# Editing a minibinder against a DUF1499 domain-containing protein

Target sequence: MKRWFLMLVVTGAMLTQARAEGVLMPACPDSPNCVSSLAPEEDSHYVAPLNVPADMSETEMWMRLRTAIEETGGVITAQDSMRLDATYTTRFLRFVDDVTVIWNPVNRTLDIRSASRTGYYDFGANRRRVEAIRKAFLKPRGKPV

Starting binder: LFEEILADLLKYQDVMREKAKTMTKEEIKAAHEEVMRQLEEFMNEEGLDDEAQREFLKQFQRDHYKEVMRKKAEQLQ

Predicted structure:
């Protein structure tokens, strides 16, 4: 029992280090079931990043992004100061798509990638997902008093 | 609901196109039967009665056939 506690402490320290180092977004594969804002604009994988309004704080930005992902059916699996990871799982056959979002404070953009784990064709699902997230992220805040 | 089920079934067929190359006819048939069983269970959980399920399946067969023929036309170009 005490040996397990020591392992957990070591694991915790390593997780903190890994969190700080995990900012890269992989390129899309050749398959059409991936979209990325880091693809060239003329690439069929291209999707626009999320533009962050100049007057939005980083705290509010992340809150809105988390809300947008959750409202569109995503589950957040990891987050740090620069990166958020989420999964979308279909209700019927339980296919999983991965969403990665990386904050670019220089451009004030959220770079975003949405990609299916399996198959070749997604029939536009990953692109539609990014556009749904964008719409929810930019939606005027409802202010129930 | 219909678009959600259709998208998953089209993805399933896309995945099975590669997997079926290494499967027996019996394994392929069993996989398709299992997906159809899961579809009926899913529609039951969504509250569709028997008539609604039949109409849903008819619509799916029609739209699935159109999509398969569209993909074949693309491949033959």
């Amino acid at each position: 029992m005490k040996r397990w506690f020591l392992m957990l402490v070591v694991t915790g320290a390593m997780l903190t280090q890994a969190r700080a180092e995990g900012v890269l977004m992989p390129a899309c594969p050749d398959s059409p079931n991936c979209v990325s804002s880091l693809a060239p604009e003329e690439d069929s994988h291209y999707v626009a990043p999320l533009n962050v309004p100049a007057d939005m704080s980083e705290t509010e930005m992340w809150m809105r992004l988390r809300t947008a992902i959750e409202e569109t059916g995503g589950v957040i699996t990891a987050q740090d100061s620069m990166r958020l990871d989420a999964t979308y799982t279909t209700r019927f056959l339980r296919f999983v798509d991965d969403v990665t979002v990386i904050w670019n404070p220089v451009n004030r953009t959220l770079d975003i990638r949405s990609a299916s784990r399996t198959g070749y064709y997604d029939f536009g699902a990953n692109r539609r997902r990014v556009e749904a997230i964008r719409k929810a992220f930019l939606k005027p805040r409802g202010k129930p008093v | 609901l219909f678009e959600e089920i259709l998208a998953d079934l089209l993805k399933y067929q896309d995945v099975m196109r590669e997997k079926a190359k290494t499967m027996t006819k019996e394994e392929i048939k069993a996989a398709h039967e299992e997906v159809m069983r899961q579809l009926e269970e899913f529609m039951n959980e969504e509250g569709l009665d028997d008539e609604a399920q039949r109409e849903f399946l008819k619509q799916f067969q029609r739209d699935h056939y159109k999509e398969v023929m569209r993909k074949k036309a693309e491949q033959l170009q």

The site on the target, a DUF1499 domain-containing protein, centres on two stretches, Thr90 to Asp97 and Ser116 to Phe123, with helical Arg128 nearby. The helical, 77-residue binder meets it mainly through helices 1 and 2. All structures and binding effects here are computed, not measured, and may be mistaken. Each mutant is made by editing the running best.

## Leucine 1 to asparagine, glutamine 61 to methionine

Binder Leu1 grazes target Arg91, while Gln61, in helix 3, has no lasting target contact. In summary, this mutant is a predicted improvement and becomes the running best.

Asn1 also only brushes Arg91, Met61 gains no steady partner, and binder Glu67 leaves target Phe123. The contacts do not explain the gain.

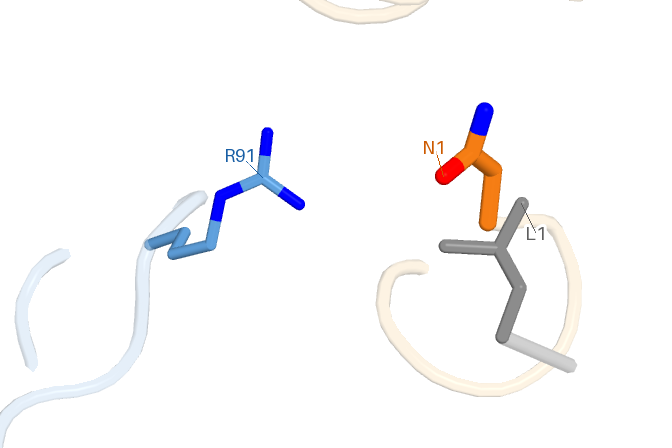
Leucine 1 to asparagine near target Arg91, with the old side chain gray, the new one orange and target residues blue. Each close-up shows one of several predicted models, with close polar atoms joined by dashes; the text goes by what most predictions agree on, which may be fewer bonds.

## Glutamine 38 to tyrosine, phenylalanine 42 to methionine

In binder helix 2, Gln38 skims target Phe92 and Leu93, and Phe42 rests against target Arg91 and Phe92. Modelling places this mutant far below the running best, so it is dropped.

No reliable bound arrangement emerges. Losing the ring at 42 or adding bulk at 38 may disturb the fit around this target loop.

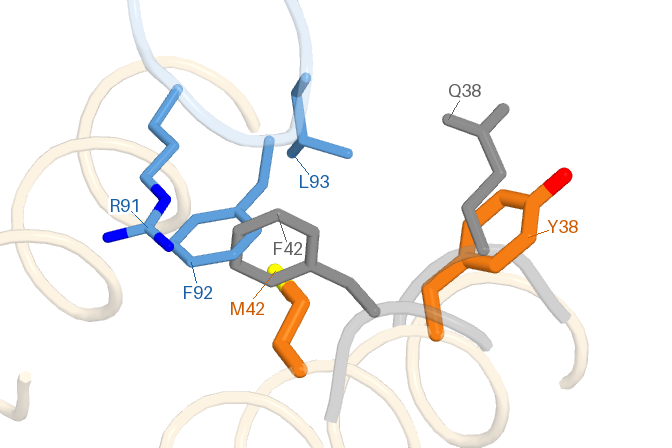
Glutamine 38 to tyrosine and phenylalanine 42 to methionine, with target Arg91, Phe92 and Leu93.

## Valine 15 to isoleucine, glutamate 46 to asparagine

Binder Val15 lies against target Thr118, and Glu46 forms a salt bridge with target Arg91. The predicted change in binding is an increase, and both edits are kept.

Ile15 reaches target Phe95 and Gly119 as well as Thr118, while Asn46 holds Arg91 by a hydrogen bond. Binder Lys11 gains a hydrogen bond to target Ser116. Broader packing may help, though neither edit is isolated.

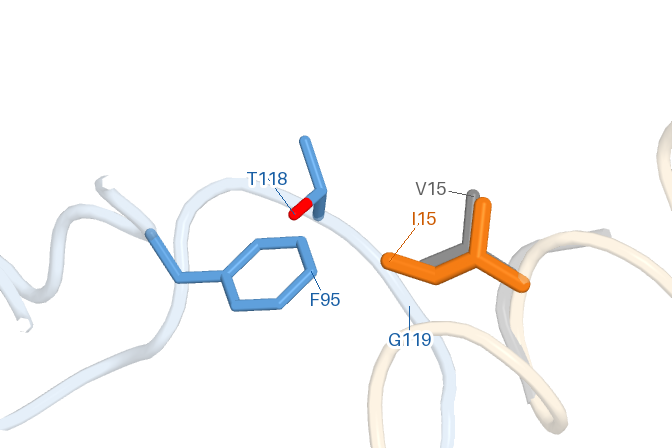
Valine 15 to isoleucine, with target Phe95, Thr118 and Gly119.

## Alanine 7 to glutamate, isoleucine 15 to valine

Binder Ala7 has no stable target partner, and Ile15 contacts target Phe95, Thr118 and Gly119. In this mutant, the binder's hold is predicted to be stronger, making it the running best.

Glu7 forms a salt bridge with target Arg128. The restored Val15 only grazes Phe95 and Gly119, and binder Lys11 loses its bridge to target Asp97. The new charge pair plausibly outweighs these losses.

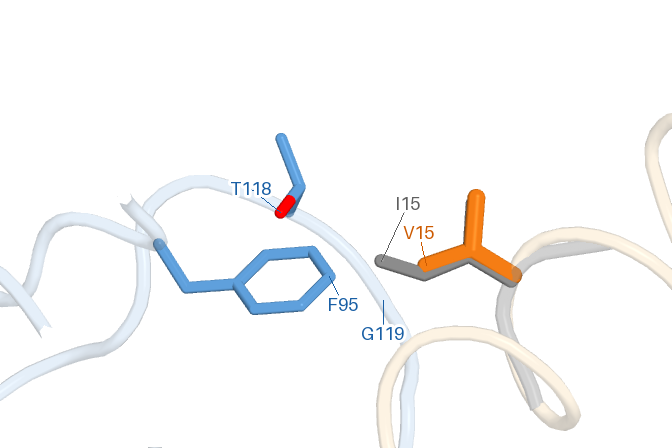
Isoleucine 15 to valine, with target Phe95, Thr118 and Gly119.

## Glutamate 4 to aspartate, lysine 11 to serine

Binder Glu4 lies along target Arg91 and pairs with its charge, while Lys11 leans on target Phe95. The computed result is a large setback, and the running best stands.

Asp4, one carbon shorter, loses steady contact with the target. Ser11 still meets Phe95. Binder Asp8 gains a hydrogen bond to the target Phe92 backbone, but binder Val35 leaves target Leu93. Reach probably matters at one or both edited positions.

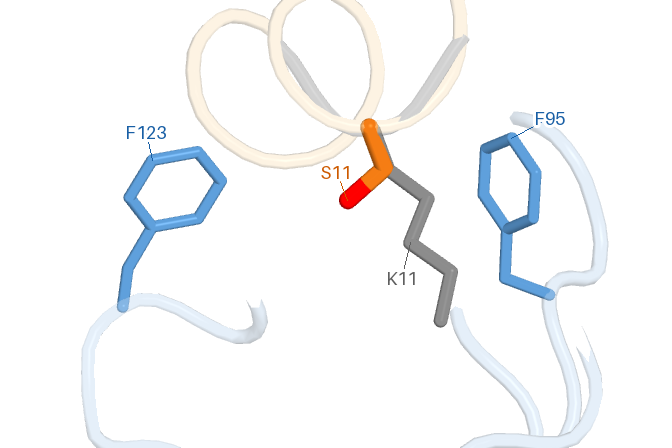
Lysine 11 to serine, with target Phe95 and Phe123 and the old binder laid onto the new pose.

## Lysine 11 to isoleucine, leucine 39 to phenylalanine

Binder Lys11 touches target Phe95, and Leu39 touches target Phe92. The prediction puts this mutant below the running best, and neither edit stays.

Ile11 contacts target Phe95 and Phe123, Phe39 keeps Phe92, and binder Gln38 settles against target Leu93. However, binder Asp14 loses its packing and backbone hydrogen bond with target Tyr121. The extra nonpolar contact apparently fails to repay that loss or the missing positive charge.

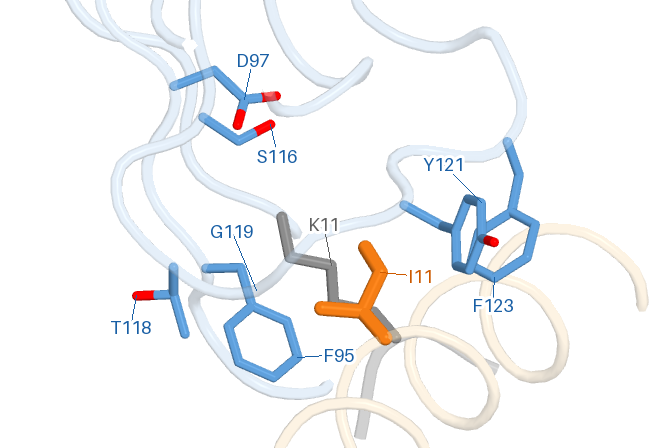
Lysine 11 to isoleucine, with target residues including Phe95, Asp97, Tyr121 and Phe123.

## Leucine 10 to glutamine, phenylalanine 42 to serine

Binder Leu10 sits against target Phe123, and Phe42 against target Arg91 and Phe92. Expected binding shows a large decrease, so the mutant is set aside.

The complex cannot be modelled with confidence. Both edits put polar groups where nonpolar side chains cover target rings, which likely weakens the packing on both sides of the site.

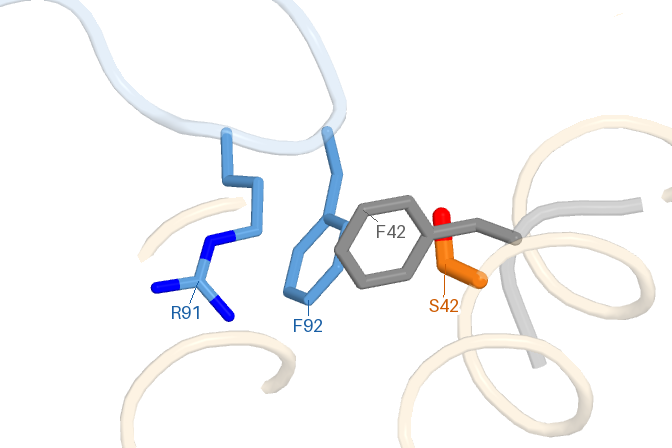
Phenylalanine 42 to serine, with target Arg91 and Phe92.

## Lysine 11 to glutamate, leucine 39 to methionine

Binder Lys11 and Leu39 rest on target Phe95 and Phe92, respectively. This mutant's modelled hold is much weaker, leaving the running best unchanged.

Both new residues keep those contacts, but Glu11 brings negative charge close to target Asp97, and binder Glu7 loses its bridge to target Arg128. Repulsion is a likely cause, although Met39 may contribute.

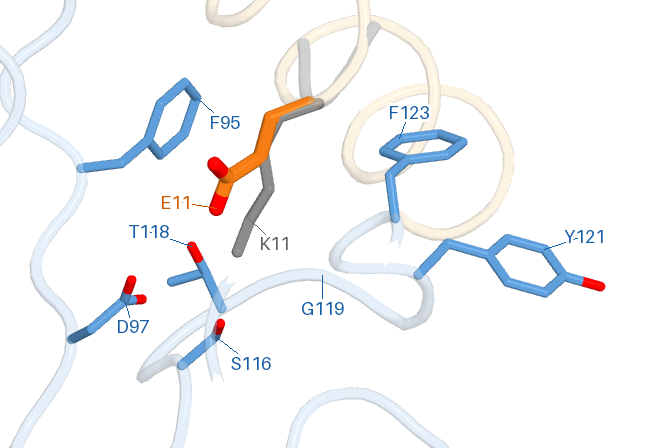
Lysine 11 to glutamate, with target residues including Phe95, Asp97 and Ser116.

## Lysine 11 to arginine, glutamine 38 to histidine

Binder Lys11 contacts target Phe95, while Gln38 lightly touches target Phe92 and Leu93. The predicted result is an improvement, and both edits carry forward.

Arg11 lies against target Phe95 and Phe123, forms a salt bridge with Asp97 and hydrogen-bonds to Ser116. Its long chain and flat, charged tip seem suited to this mixed aromatic and polar patch. His38 may share the credit, since it sits against Phe92 and hydrogen-bonds to its backbone.

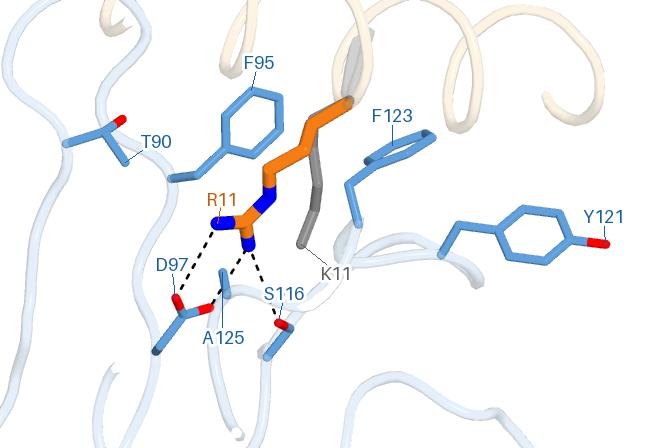
Lysine 11 to arginine, with target residues including Phe95, Asp97, Ser116 and Phe123.

## Leucine 10 to phenylalanine, arginine 11 to lysine

Binder Leu10 covers target Phe123, and Arg11 engages target Phe95, Asp97, Ser116 and Phe123. Modelling ranks this mutant below the running best, which is retained.

Phe10 gains no new partner. Lys11 keeps Phe95 and Ser116 and hydrogen-bonds to the target Thr118 backbone, but loses Asp97 and Phe123. Positive charge alone seems not to replace arginine.

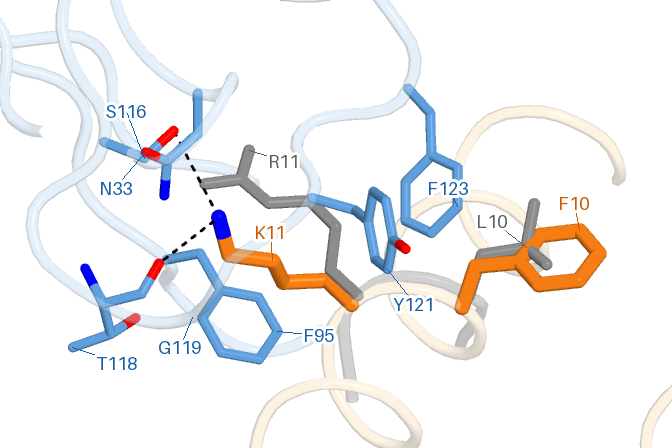
Leucine 10 to phenylalanine and arginine 11 to lysine, with target residues including Phe95, Ser116, Thr118 and Phe123.

## Aspartate 8 to phenylalanine, aspartate 14 to tryptophan

Binder Asp8 hydrogen-bonds to target Thr90 and the Leu93 backbone, nestling among these and Phe92 and Phe95. Binder Asp14 hydrogen-bonds to the backbone of target Tyr120 and Tyr121 and rests against Tyr121. Predicted binding falls sharply, and the mutant is discarded.

No dependable placement is found. Bulky rings cannot accept hydrogen bonds as these carboxylates do, and they probably crowd the target loops.

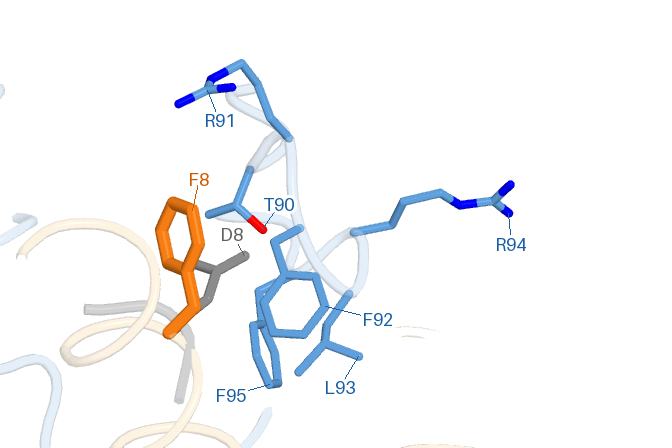
Aspartate 8 to phenylalanine, with target Thr90 through Phe95.

## Arginine 11 to lysine, phenylalanine 42 to tyrosine

Binder Arg11 links target Asp97 and Ser116 with Phe95 and Phe123, while Phe42 meets target Arg91 and Phe92. Here the binder's hold is expected to be weaker, so neither edit is adopted.

Tyr42 preserves its position's contacts. Lys11 touches both target rings but loses Asp97 and Ser116. This again points to arginine's polar contacts, though the tyrosine hydroxyl could also carry a cost.

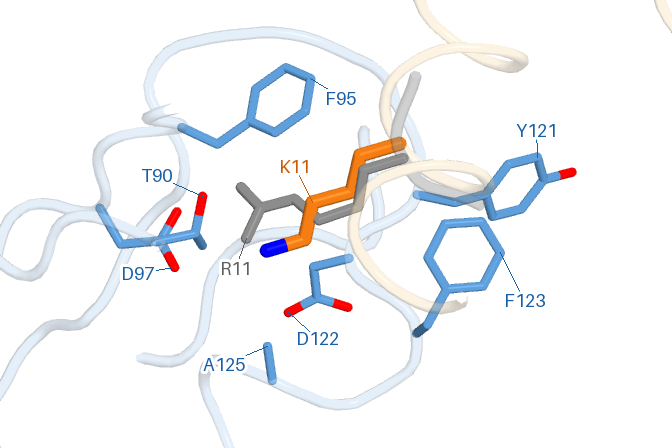
Arginine 11 to lysine, with target residues including Phe95, Asp97 and Phe123.

## Leucine 10 to phenylalanine, aspartate 14 to threonine

Binder Leu10 touches target Phe123, and Asp14 grips the backbone of target Tyr120 and Tyr121. The computed outcome is a setback, and the running best remains.

Phe10 keeps Phe123, while Thr14 rests on Tyr120 without either hydrogen bond. Binder Arg11 loses target Ser116 and Phe123 and nears the like-charged target Arg129. A new hydrogen bond from binder Asn1 to target Arg91 seems too little compensation.

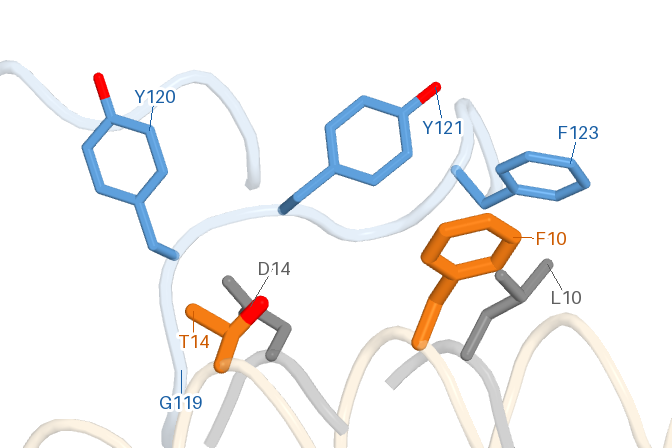
Leucine 10 to phenylalanine and aspartate 14 to threonine, with target Gly119, Tyr120, Tyr121 and Phe123.

## Leucine 9 to tyrosine, tyrosine 12 to proline

In binder helix 1, Leu9 contacts target Phe92 and Tyr12 contacts target Leu93. The prediction places this mutant well below the running best, and it goes no further.

The model gives no trustworthy complex. Proline lacks the backbone hydrogen a helix needs and probably distorts the main binding helix, while Tyr9 may crowd Phe92.

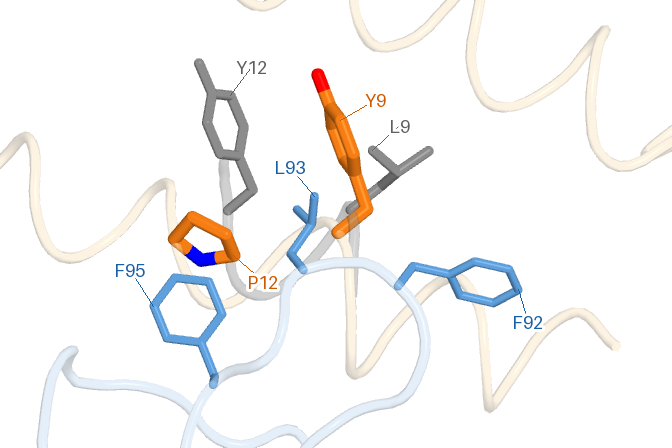
Leucine 9 to tyrosine and tyrosine 12 to proline, with target Phe92, Leu93 and Phe95.

## Aspartate 14 to serine, asparagine 46 to glutamate

Binder Asp14 hydrogen-bonds to the backbone of target Tyr120 and Tyr121, and Asn46 to target Arg91. The modelled change in binding is a decrease, so these edits are dropped.

Glu46 restores the original salt bridge, but Ser14 merely brushes Tyr121. As in the Thr14 mutant, binder Arg11 loses target Ser116 and approaches target Arg129. The repeat suggests that Asp14 helps seat this part of the helix.

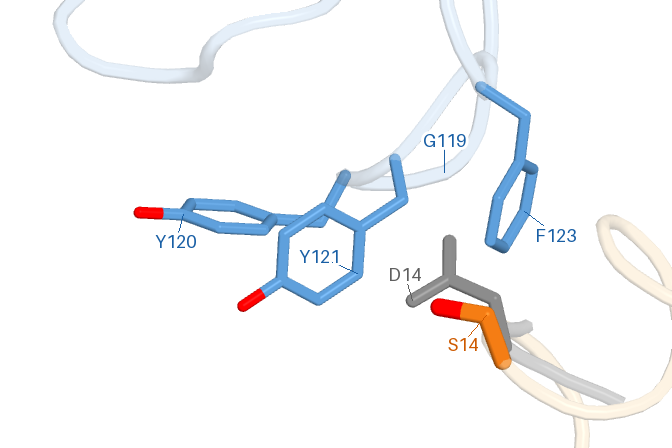
Aspartate 14 to serine, with target Gly119, Tyr120, Tyr121 and Phe123.

## Leucine 39 to aspartate, asparagine 46 to valine

Binder Leu39 lies against target Phe92, and Asn46 hydrogen-bonds to target Arg91. This mutant is predicted to hold far more weakly and is not kept.

Asp39 has no persistent target contact, and Val46 trades Arg91 for Phe92. Binder Leu9 loses its packing against Phe92 and His38 its hydrogen bond there, while binder Asp8 leaves target Phe95. Binder Glu18 picks up target Tyr120, but Arg11 nears target Arg129. A charge at 39 plausibly breaks up the nonpolar cluster around Phe92.

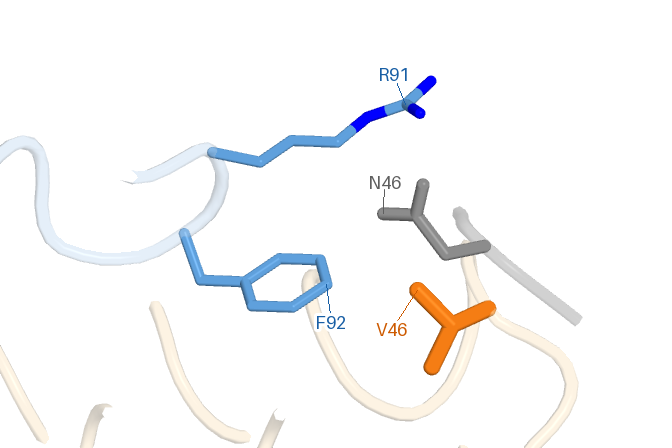
Asparagine 46 to valine, with target Arg91 and Phe92.

## The resulting design

The overall best is the mutant that introduces Arg11 and His38. It also carries Asn1, Glu7, Asn46 and Met61, with position 15 back at valine. Its interface is modelled with confidence, and its predicted binding is far better than the starting binder's.

Final sequence: NFEEILEDLLRYQDVMREKAKTMTKEEIKAAHEEVMRHLEEFMNENGLDDEAQREFLKQFMRDHYKEVMRKKAEQLQ

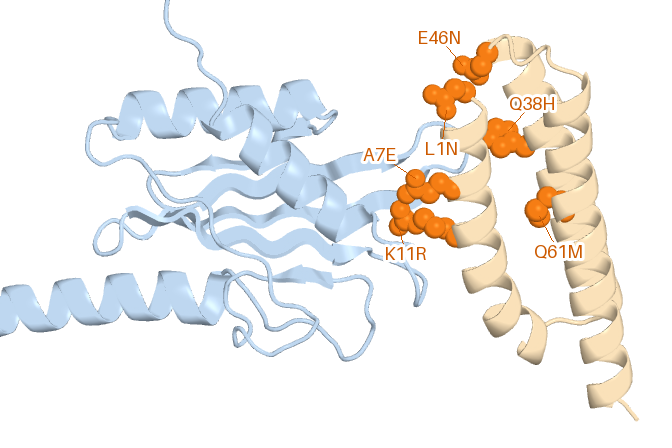
The whole final complex, with the target pale blue, the binder pale orange and side chains that differ from the start as orange spheres.

## What this target wants from a binder

Because the edits come in pairs, preferences at single positions are inferences. The predictions favor a nonpolar cradle for target Phe92, built from binder Ile5, Leu9, Leu39 and Phe42, with His38 bonding to the target backbone. Binder Tyr12 covers target Leu93, and Leu10 covers target Phe123.

Among polar contacts, they favor aspartates at binder positions 8 and 14 to grip the target's loop backbones, and arginine at 11 to reach target Asp97 and Ser116 beside Phe95 and Phe123. Glutamates at binder positions 4 and 7 pair with target Arg91 and Arg128, while neutral asparagine suffices at 46.

The predictions argue against negative charge at binder positions 11 or 39, shorter side chains at 4 or 11, replacing either anchoring aspartate, losing the ring at 42, and proline within helix 1.